A binder for the bacterial heme NO binding protein faced two kinds of chemistry at this site: a pocket lined with aliphatic and aromatic side chains, and an adjoining surface rich in carboxylates and hydroxyls. It had to bury nonpolar groups in the first without stranding polar groups on the second.

Target sequence: MKGIVFNFLEDVVSNRFGDDTWDDILEDAQVEGVYTTLGNYPDDELFKIVSAASKILHMPCQEVIRFFGQNSIPLMATAHPEFFSAHGNTRAFILALNTIIHPEVRKLYPDAQVPVFEFDTSSSNQLIITYSSPRKLCRFAQGLIEGTAAYFGETIELQHLACMQQGDPACILQVVFSTTSDQKEGK

Starting binder, with three helices: MSLEELKRLKDILIEMMRESYEDPSSTSAEHRKLRRRLQYVEFLIAIASGISARRYAMRHFINILSDLL

Backbone model:
Amino acid sequence: MKGIVFNFLEDVVSNRFGDDTWDDILEDAQVEGVYTTLGNYPDDELFKIVSAASKILHMPCQEVIRFFGQNSIPLMATAHPEFFSAHGNTRAFILALNTIIHPEVRKLYPDAQVPVFEFDTSSSNQLIITYSSPRKLCRFAQGLIEGTAAYFGETIELQHLACMQQGDPACILQVVFSTTSDQKEGK
Amino acid sequence: MSLEELKRLKDILIEMMRESYEDPSSTSAEHRKLRRRLQYVEFLIAIASGISARRYAMRHFINILSDLL
């Protein structure tokens, strides 16, 4: 796992909860906490940090992962507003992820394992997303979609049809979009 | 600063961070200052190596998604 991932996790925690909280997490996780951008670190350091964050923040581990996903979008929107201005809504942005991720990752990291998303687009008011998560982090994808919806001011309903963390062979997410004027679901 | 001076400063900051985490009297504010300086020096190294600020930030996002999806 690249050191930049850990710098991102630090930014999310420190911005929301302060620097003391991040240092408490590092101490509880028993990790060195020194990460260089291009350095490579064991995946187990991520899981130790998530477990420590779960304890300190009083959040289940999967909710910590989801929280990180949600907070990735404001950071990206500040750094790369052009990715968001190119799309009119959440559905369009998520459909473009394969195009955004694959060409740039292959140029910079030829050996990187990048997830391939399969989309069911048969209904205009929903999206079904299927992919293989190497680290079984389906809740990060949930958070990412939720953060994107918040960025576009859209209301969504998200359900896991399959989750690799629960032993399924893939992550399958169903996302139902509603208009801002249609917030009365299930009447 | 030259690229070689920036790389030398990066190595110094890494060692200072390790020492700070081992020192019981060091505070979270001191750790944060060192982390921010290290991150900034890494950015300057990238710029001095010919990477644009936008490409640098895009690399961060792509790597975060690639590792956490």
């Amino acid at each position: 796992m690249k050191g930049i991932v850990f710098n991102f996790l630090e930014d999310v925690v420190s911005n929301r909860f302060g620097d003391d909280t991040w240092d408490d997490i590092l101490e509880d996780a028993q990790v060195e906490g020194v990460y260089t951008t291009l350095g490579n670190y064991p995946d187990d350091e991520l899981f130790k940090i998530v477990s420590a964050a779960s304890k300190i923040l009083h959040m289940p581990c999967q909710e910590v992962i989801r929280f990180f996903g949600q907070n990735s979008i404001p950071l990206m929107a500040t750094a790369h507003p052009e990715f968001f201005s190119a799309h009119g809504n959440t559905r369009a942005f998520i459909l473009a992820l394969n195009t955004i991720i694959h060409p740039e990752v292959r140029k910079l990291y030829p050996d990187a394992q990048v997830p391939v998303f399969e989309f069911d687009t048969s209904s205009s008011n929903q999206l079904i997303i299927t992919y293989s998560s190497p680290r079984k982090l389906c809740r990060f994808a949930q958070g990412l979609i939720e953060g994107t919806a918040a960025y576009f001011g859209e209301t969504i309903e998200l359900q896991h049809l399959a989750c690799m963390q629960q032993g399924d062979p893939a992550c399958i997410l169903q996302v139902v979009f509603s208009t801002t004027s249609d917030q009365k679901e299930g009447k | 600063m030259s690229l070689e001076e920036l790389k030398r400063l990066k190595d110094i900051l890494i060692e200072m961070m390790r020492e700070s985490y081992e020192d019981p009297s060091s505070t979270s504010a001191e750790h944060r200052k060192l982390r921010r300086r290290l991150q900034y020096v890494e950015f300057l190294i990238a710029i001095a190596s010919g990477i644009s600020a936008r490409r640098y930030a895009m690399r961060h996002f792509i790597n975060i998604l690639s590792d956490l999806l």

All structures and binding effects here were computed rather than measured, so each should be read as a prediction.

The first mutant was R35V+D67L. Binder Arg35, in helix 2, had formed a salt bridge with target Glu10, while Asp67, in helix 3, paired with target Arg135 and hydrogen-bonded to the Lys2 backbone. The replacements yielded a looser predicted binder, so the start remained the running best. Val35 still touched Glu10 and Leu67 reached target Leu137 and Phe140, but this packing probably did not repay the lost polar bonds.

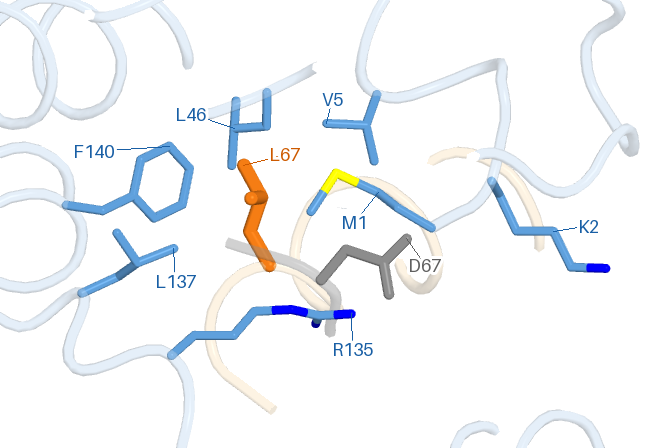
D67L, with the old side chain gray, the new one orange, and target residues including Lys2, Arg135 and Phe140 blue. In every panel, a dashed line is a polar contact in that particular model; a bond that most other predictions lack is treated as absent in the text.

I64F+L68E changed two helix 3 residues that had touched target Phe8, with Leu68 also meeting Val5, Leu46 and Phe140. Relative to the running best, predicted binding deteriorated sharply. Phe64 found additional neighbors, but Glu68 kept only Val5 and Phe140. Burying a carboxylate was the likely cost, although crowding by the new ring could not be excluded.

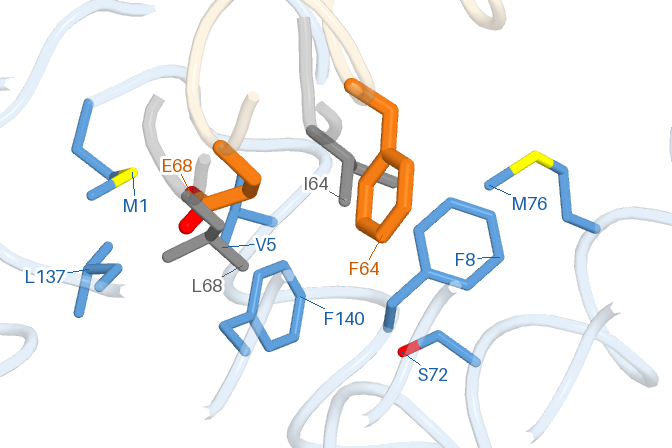
I64F+L68E among target Val5, Phe8, Met76 and Phe140.

In E42D+L65I, binder Glu42 of helix 2 had rested on target Thr36 and hydrogen-bonded to both backbone and side chain of Thr37; Leu65 had touched target Ile101 and Leu144. The modelled grip loosened. Asp42 kept the hydrogen bonds but lost Thr36, and Ile65 lost Ile101, suggesting that reach or shape mattered even when chemistry was conserved.

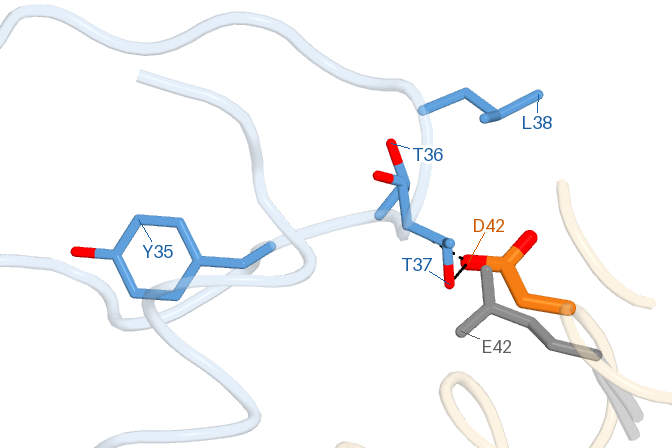
E42D beside target Thr36 and Thr37.

L69K replaced the binder's terminal leucine, which had nestled among target Pro115, Phe117, Phe140 and Ala141. Computed binding trailed far behind that of the running best. Of those partners, Lys69 kept only Pro115, and its backbone bonded to target Arg135 instead of Tyr131 and Ser133. The nonpolar pocket apparently could not accommodate the charge.

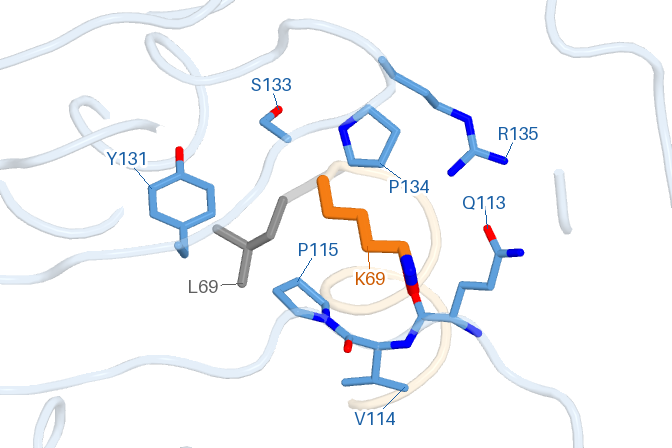
L69K near target Pro115, Tyr131, Ser133 and Arg135.

Y21R altered helix 1, where Tyr21 had lain against target Leu26 and Val34. This mutant looked like an improvement in the predictions and became the running best. Arg21 traded that packing for a salt bridge with target Asp23, plausibly a better match for this acidic surface.

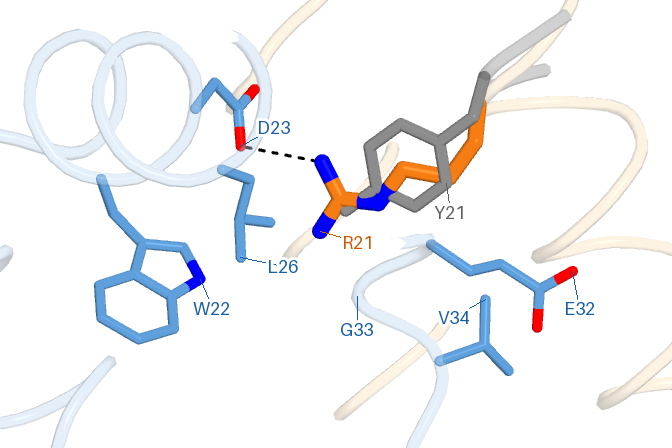
Y21R near target Asp23, Leu26 and Val34.

H31S+R55W was made with Y21R in place. Binder His31 had hydrogen-bonded to target Asp23, while Arg55 only grazed target Glu104, Lys107 and Leu108. The pair yielded a looser predicted binder. Trp55 settled against Glu104 and Leu108, but Ser31 had no lasting partner. Either the missing hydrogen bond or the bulky indole could have been responsible.

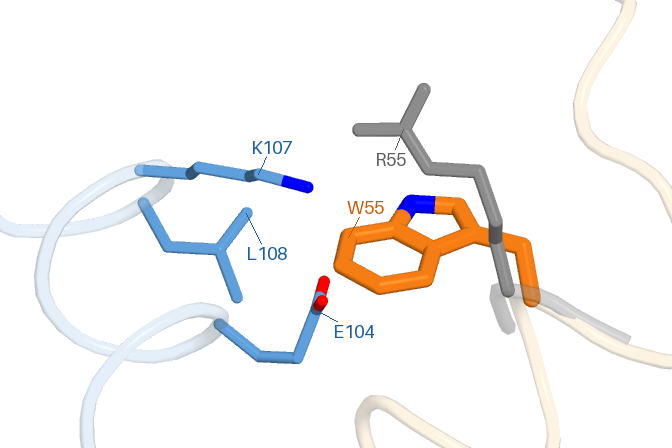
R55W beside target Glu104, Lys107 and Leu108.

R18H replaced a helix 1 arginine that had touched target Val34 and formed a salt bridge with Glu32. Predicted binding stayed essentially unchanged, and the replacement was not kept. His18 retained both neighbors and hydrogen-bonded to Glu32, which may have compensated for the ion pair.

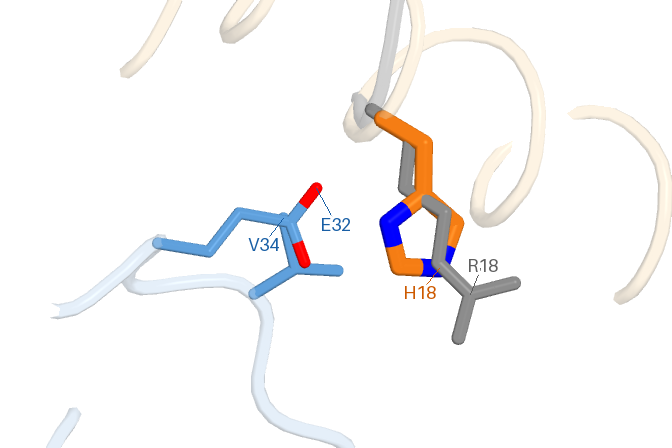
R18H beside target Glu32 and Val34.

In R35N+L69I, binder Arg35 had engaged target Asn7, Glu10 and Asp11, and Leu69 had touched target Phe117, Phe140 and Ala141. The modelled grip neither tightened nor loosened, so the running best stood. Asn35 hydrogen-bonded to Asn7 and Glu10, while Ile69 stayed against both phenylalanines. Each seemed to preserve enough of the local chemistry, though opposing effects could have cancelled.

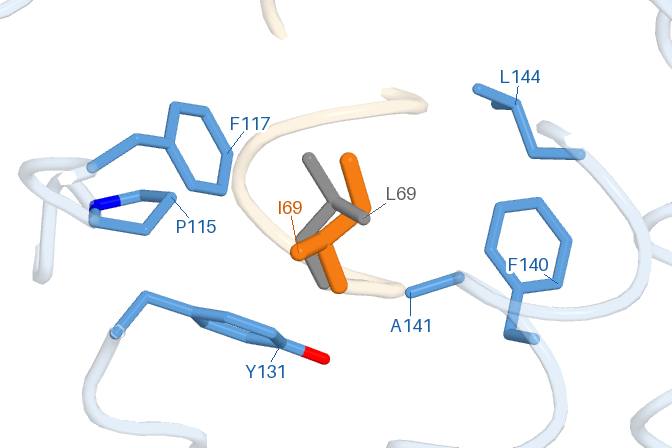
L69I among target Phe117, Tyr131 and Phe140.

L68F enlarged the binder leucine seated against target Val5, Leu46 and Phe140. Predicted binding trailed that of the running best. Phe68 added target Leu9 and Leu137 as neighbors, yet binder Leu65 lost target Met76. The ring may have displaced the helix, a reminder that more contacts need not mean a better fit.

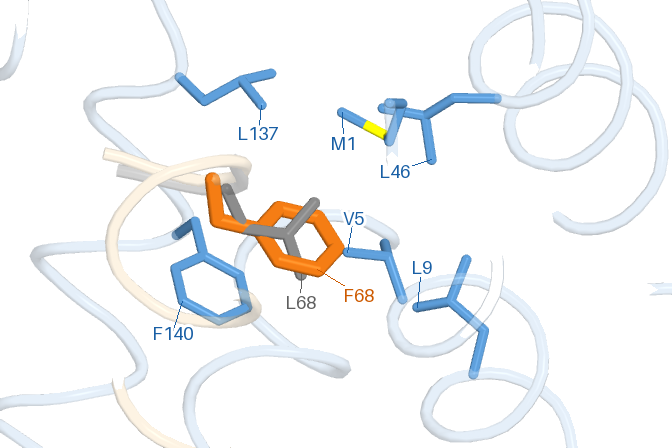
L68F among target Val5, Leu9, Leu46 and Phe140.

R35K replaced the binder arginine that bonded to the backbone of target Asn7 and paired with Glu10 and Asp11. In the model, this looked like a wash and was set aside. Lys35 reproduced those interactions, suggesting that either cation served.

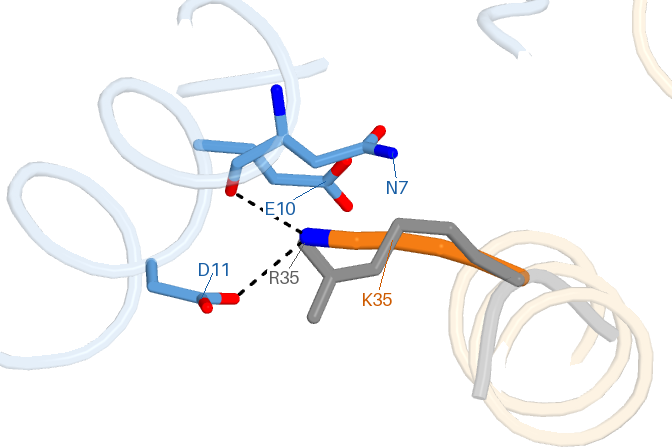
R35K beside target Asn7, Glu10 and Asp11.

E42R+M58F changed binder Glu42, the partner of target Thr36 and Thr37, and Met58 of helix 3, which had touched target Phe83, Ile100 and Glu104. It yielded a much looser predicted binder. Phe58 kept those neighbors and added target His80, whereas Arg42 touched only target Leu38. Losing the Thr37 hydrogen bonds was a likely cause, since arginine's side chain cannot stand in for an acceptor.

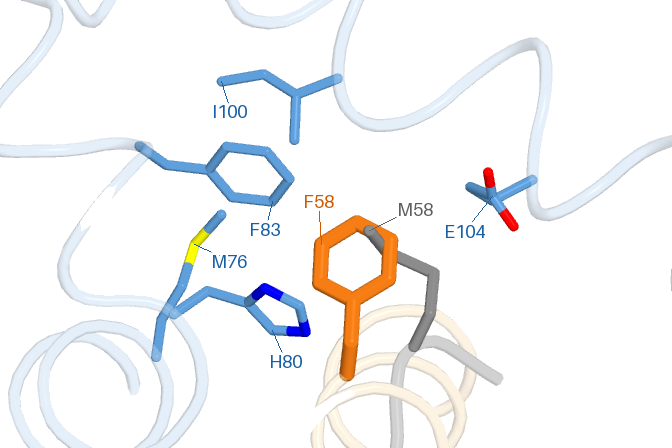
M58F among target His80, Phe83, Ile100 and Glu104.

E42A+R55K again replaced the binder's partner for target Thr37, along with Arg55, which had skimmed the surface around target Glu104. Relative to the running best, computed binding deteriorated greatly. Neither new residue held a stable contact. Because Arg55 had touched so little, the missing carboxylate was the stronger suspect.

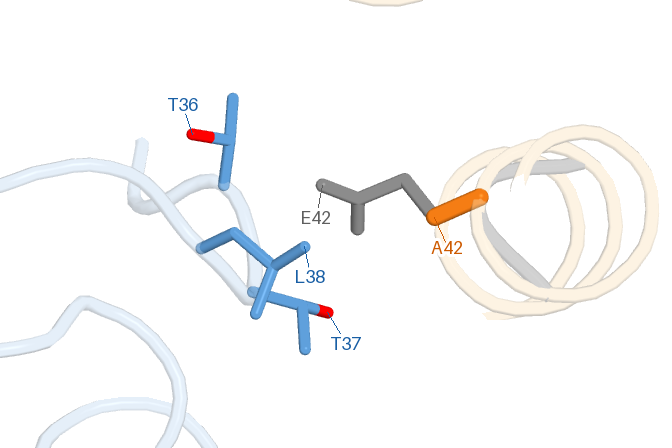
E42A near target Thr36, Thr37 and Leu38.

M17L+E42M replaced binder Met17, which lay on target Val34, and Glu42 beside the target threonines. The predicted grip loosened. Leu17 kept Val34, and Met42 covered target Thr36, Thr37 and Leu38 without hydrogen bonds. Packing alone seemed a poor substitute, although Leu17 may have contributed.

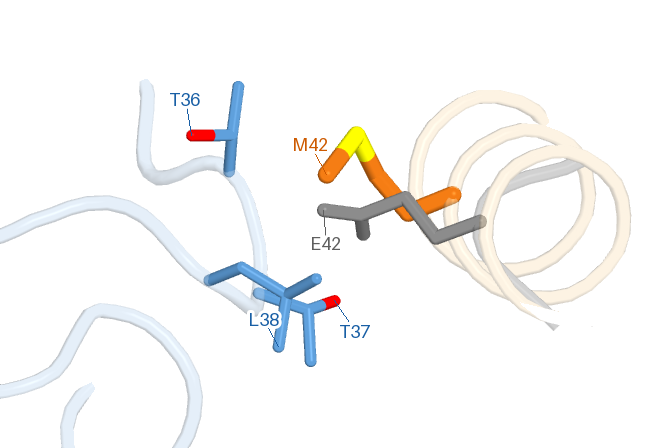
E42M beside target Thr36, Thr37 and Leu38.

In M58I+L68F, binder Met58 had touched target Phe83, Ile100 and Glu104, and Leu68 had met target Val5, Leu46 and Phe140. Modelled binding fell far short of the running best. Phe68 made the same contacts as before, and Ile58 lost Ile100. Since L68F alone had cost less, the β-branched isoleucine probably added a penalty in this combination.

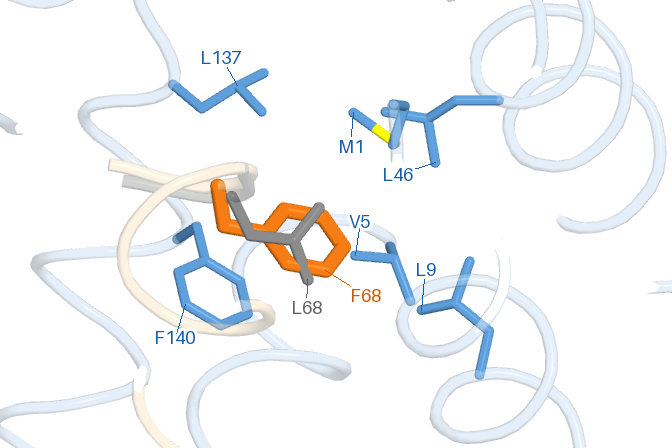
L68F with target Val5, Leu46, Leu137 and Phe140.

Q39L+M58E changed Gln39 of helix 2, which had brushed target Ile4, Asn7 and Thr37, and the same Met58 beside target Phe83, Ile100 and Glu104. The prediction looked like a wash, and neither replacement was kept. Leu39 stayed peripheral and Glu58 retained only Phe83. Losing Ile100 was therefore not always costly, and the contacts did not explain this tolerance.

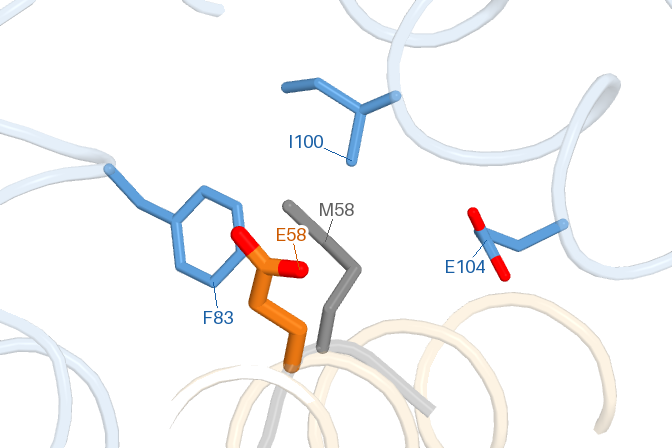
M58E near target Phe83, Ile100 and Glu104.

R35K+H60N replaced binder Arg35, the partner of target Asn7, Glu10 and Asp11, and His60 of helix 3, which had touched target Ile4 and Thr37. It yielded a tighter predicted binder, and both replacements were carried forward. Lys35 preserved the arginine's interactions, Asn60 touched only Ile4, and binder Phe61 gained target His80. Because R35K alone had been neutral, H60N probably made the difference, perhaps by letting the helix settle.

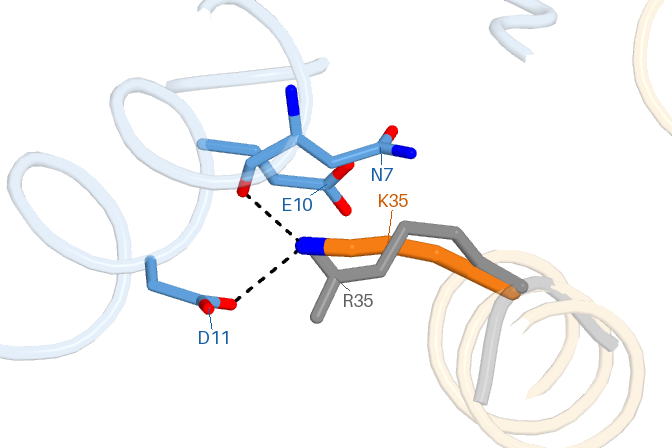
R35K with target Asn7, Glu10 and Asp11.

In D67Y+L69W, binder Asp67 had bonded to target Lys2 and Arg135, and Leu69 had touched target Phe117, Phe140 and Ala141. Relative to the new running best, predicted binding deteriorated. Trp69 reached further, to target Ile94, Leu97 and Ile101 among others, but left Phe140, and Tyr67 lost the aspartate's polar bonds. That loss, or excess bulk, may have outweighed the added packing.

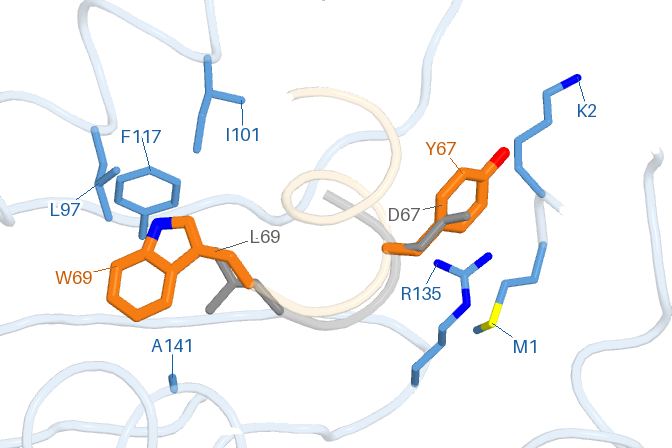
D67Y+L69W among target Lys2, Leu97, Phe117 and Arg135.

The best design overall carried Y21R+R35K+H60N and was predicted to bind better than the start, with a confidently modelled interface.

Final sequence: MSLEELKRLKDILIEMMRESREDPSSTSAEHRKLKRRLQYVEFLIAIASGISARRYAMRNFINILSDLL

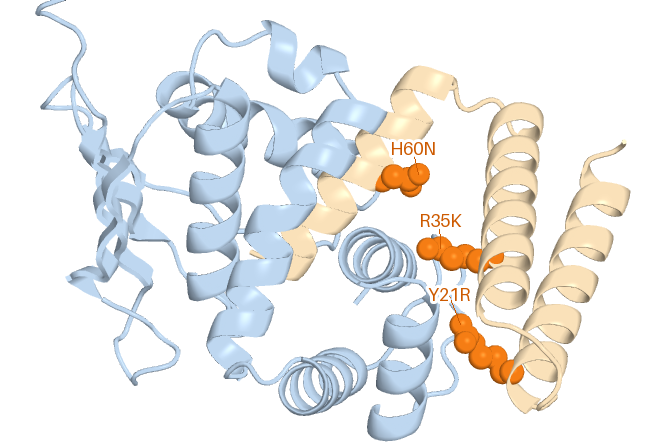
The final complex, with the target pale blue, the binder pale orange, and the side chains of Y21R+R35K+H60N as orange spheres.

The predictions favored a binder that filled the pocket from helix 3 and its tail, using Phe61, Ile62, Ile64, Leu65, Leu68 and Leu69. Leucine suited binder position 68 better than phenylalanine, and position 69 accepted leucine or, in a paired mutant, isoleucine. Nearby, asparagine appeared preferable to histidine at binder position 60.

Around the pocket, they favored matched polar groups: binder Arg21 facing target Asp23, lysine or arginine at binder position 35 facing target Glu10 and Asp11, binder Glu42 bonding to target Thr37, and binder Asp67 bonding to target Lys2 and Arg135. Every mutant lacking Glu42 or Asp67 fared worse, though each carried a second replacement. The changes to avoid, by these predictions, were removing those two carboxylates and placing charges or large rings at binder positions 68 and 69.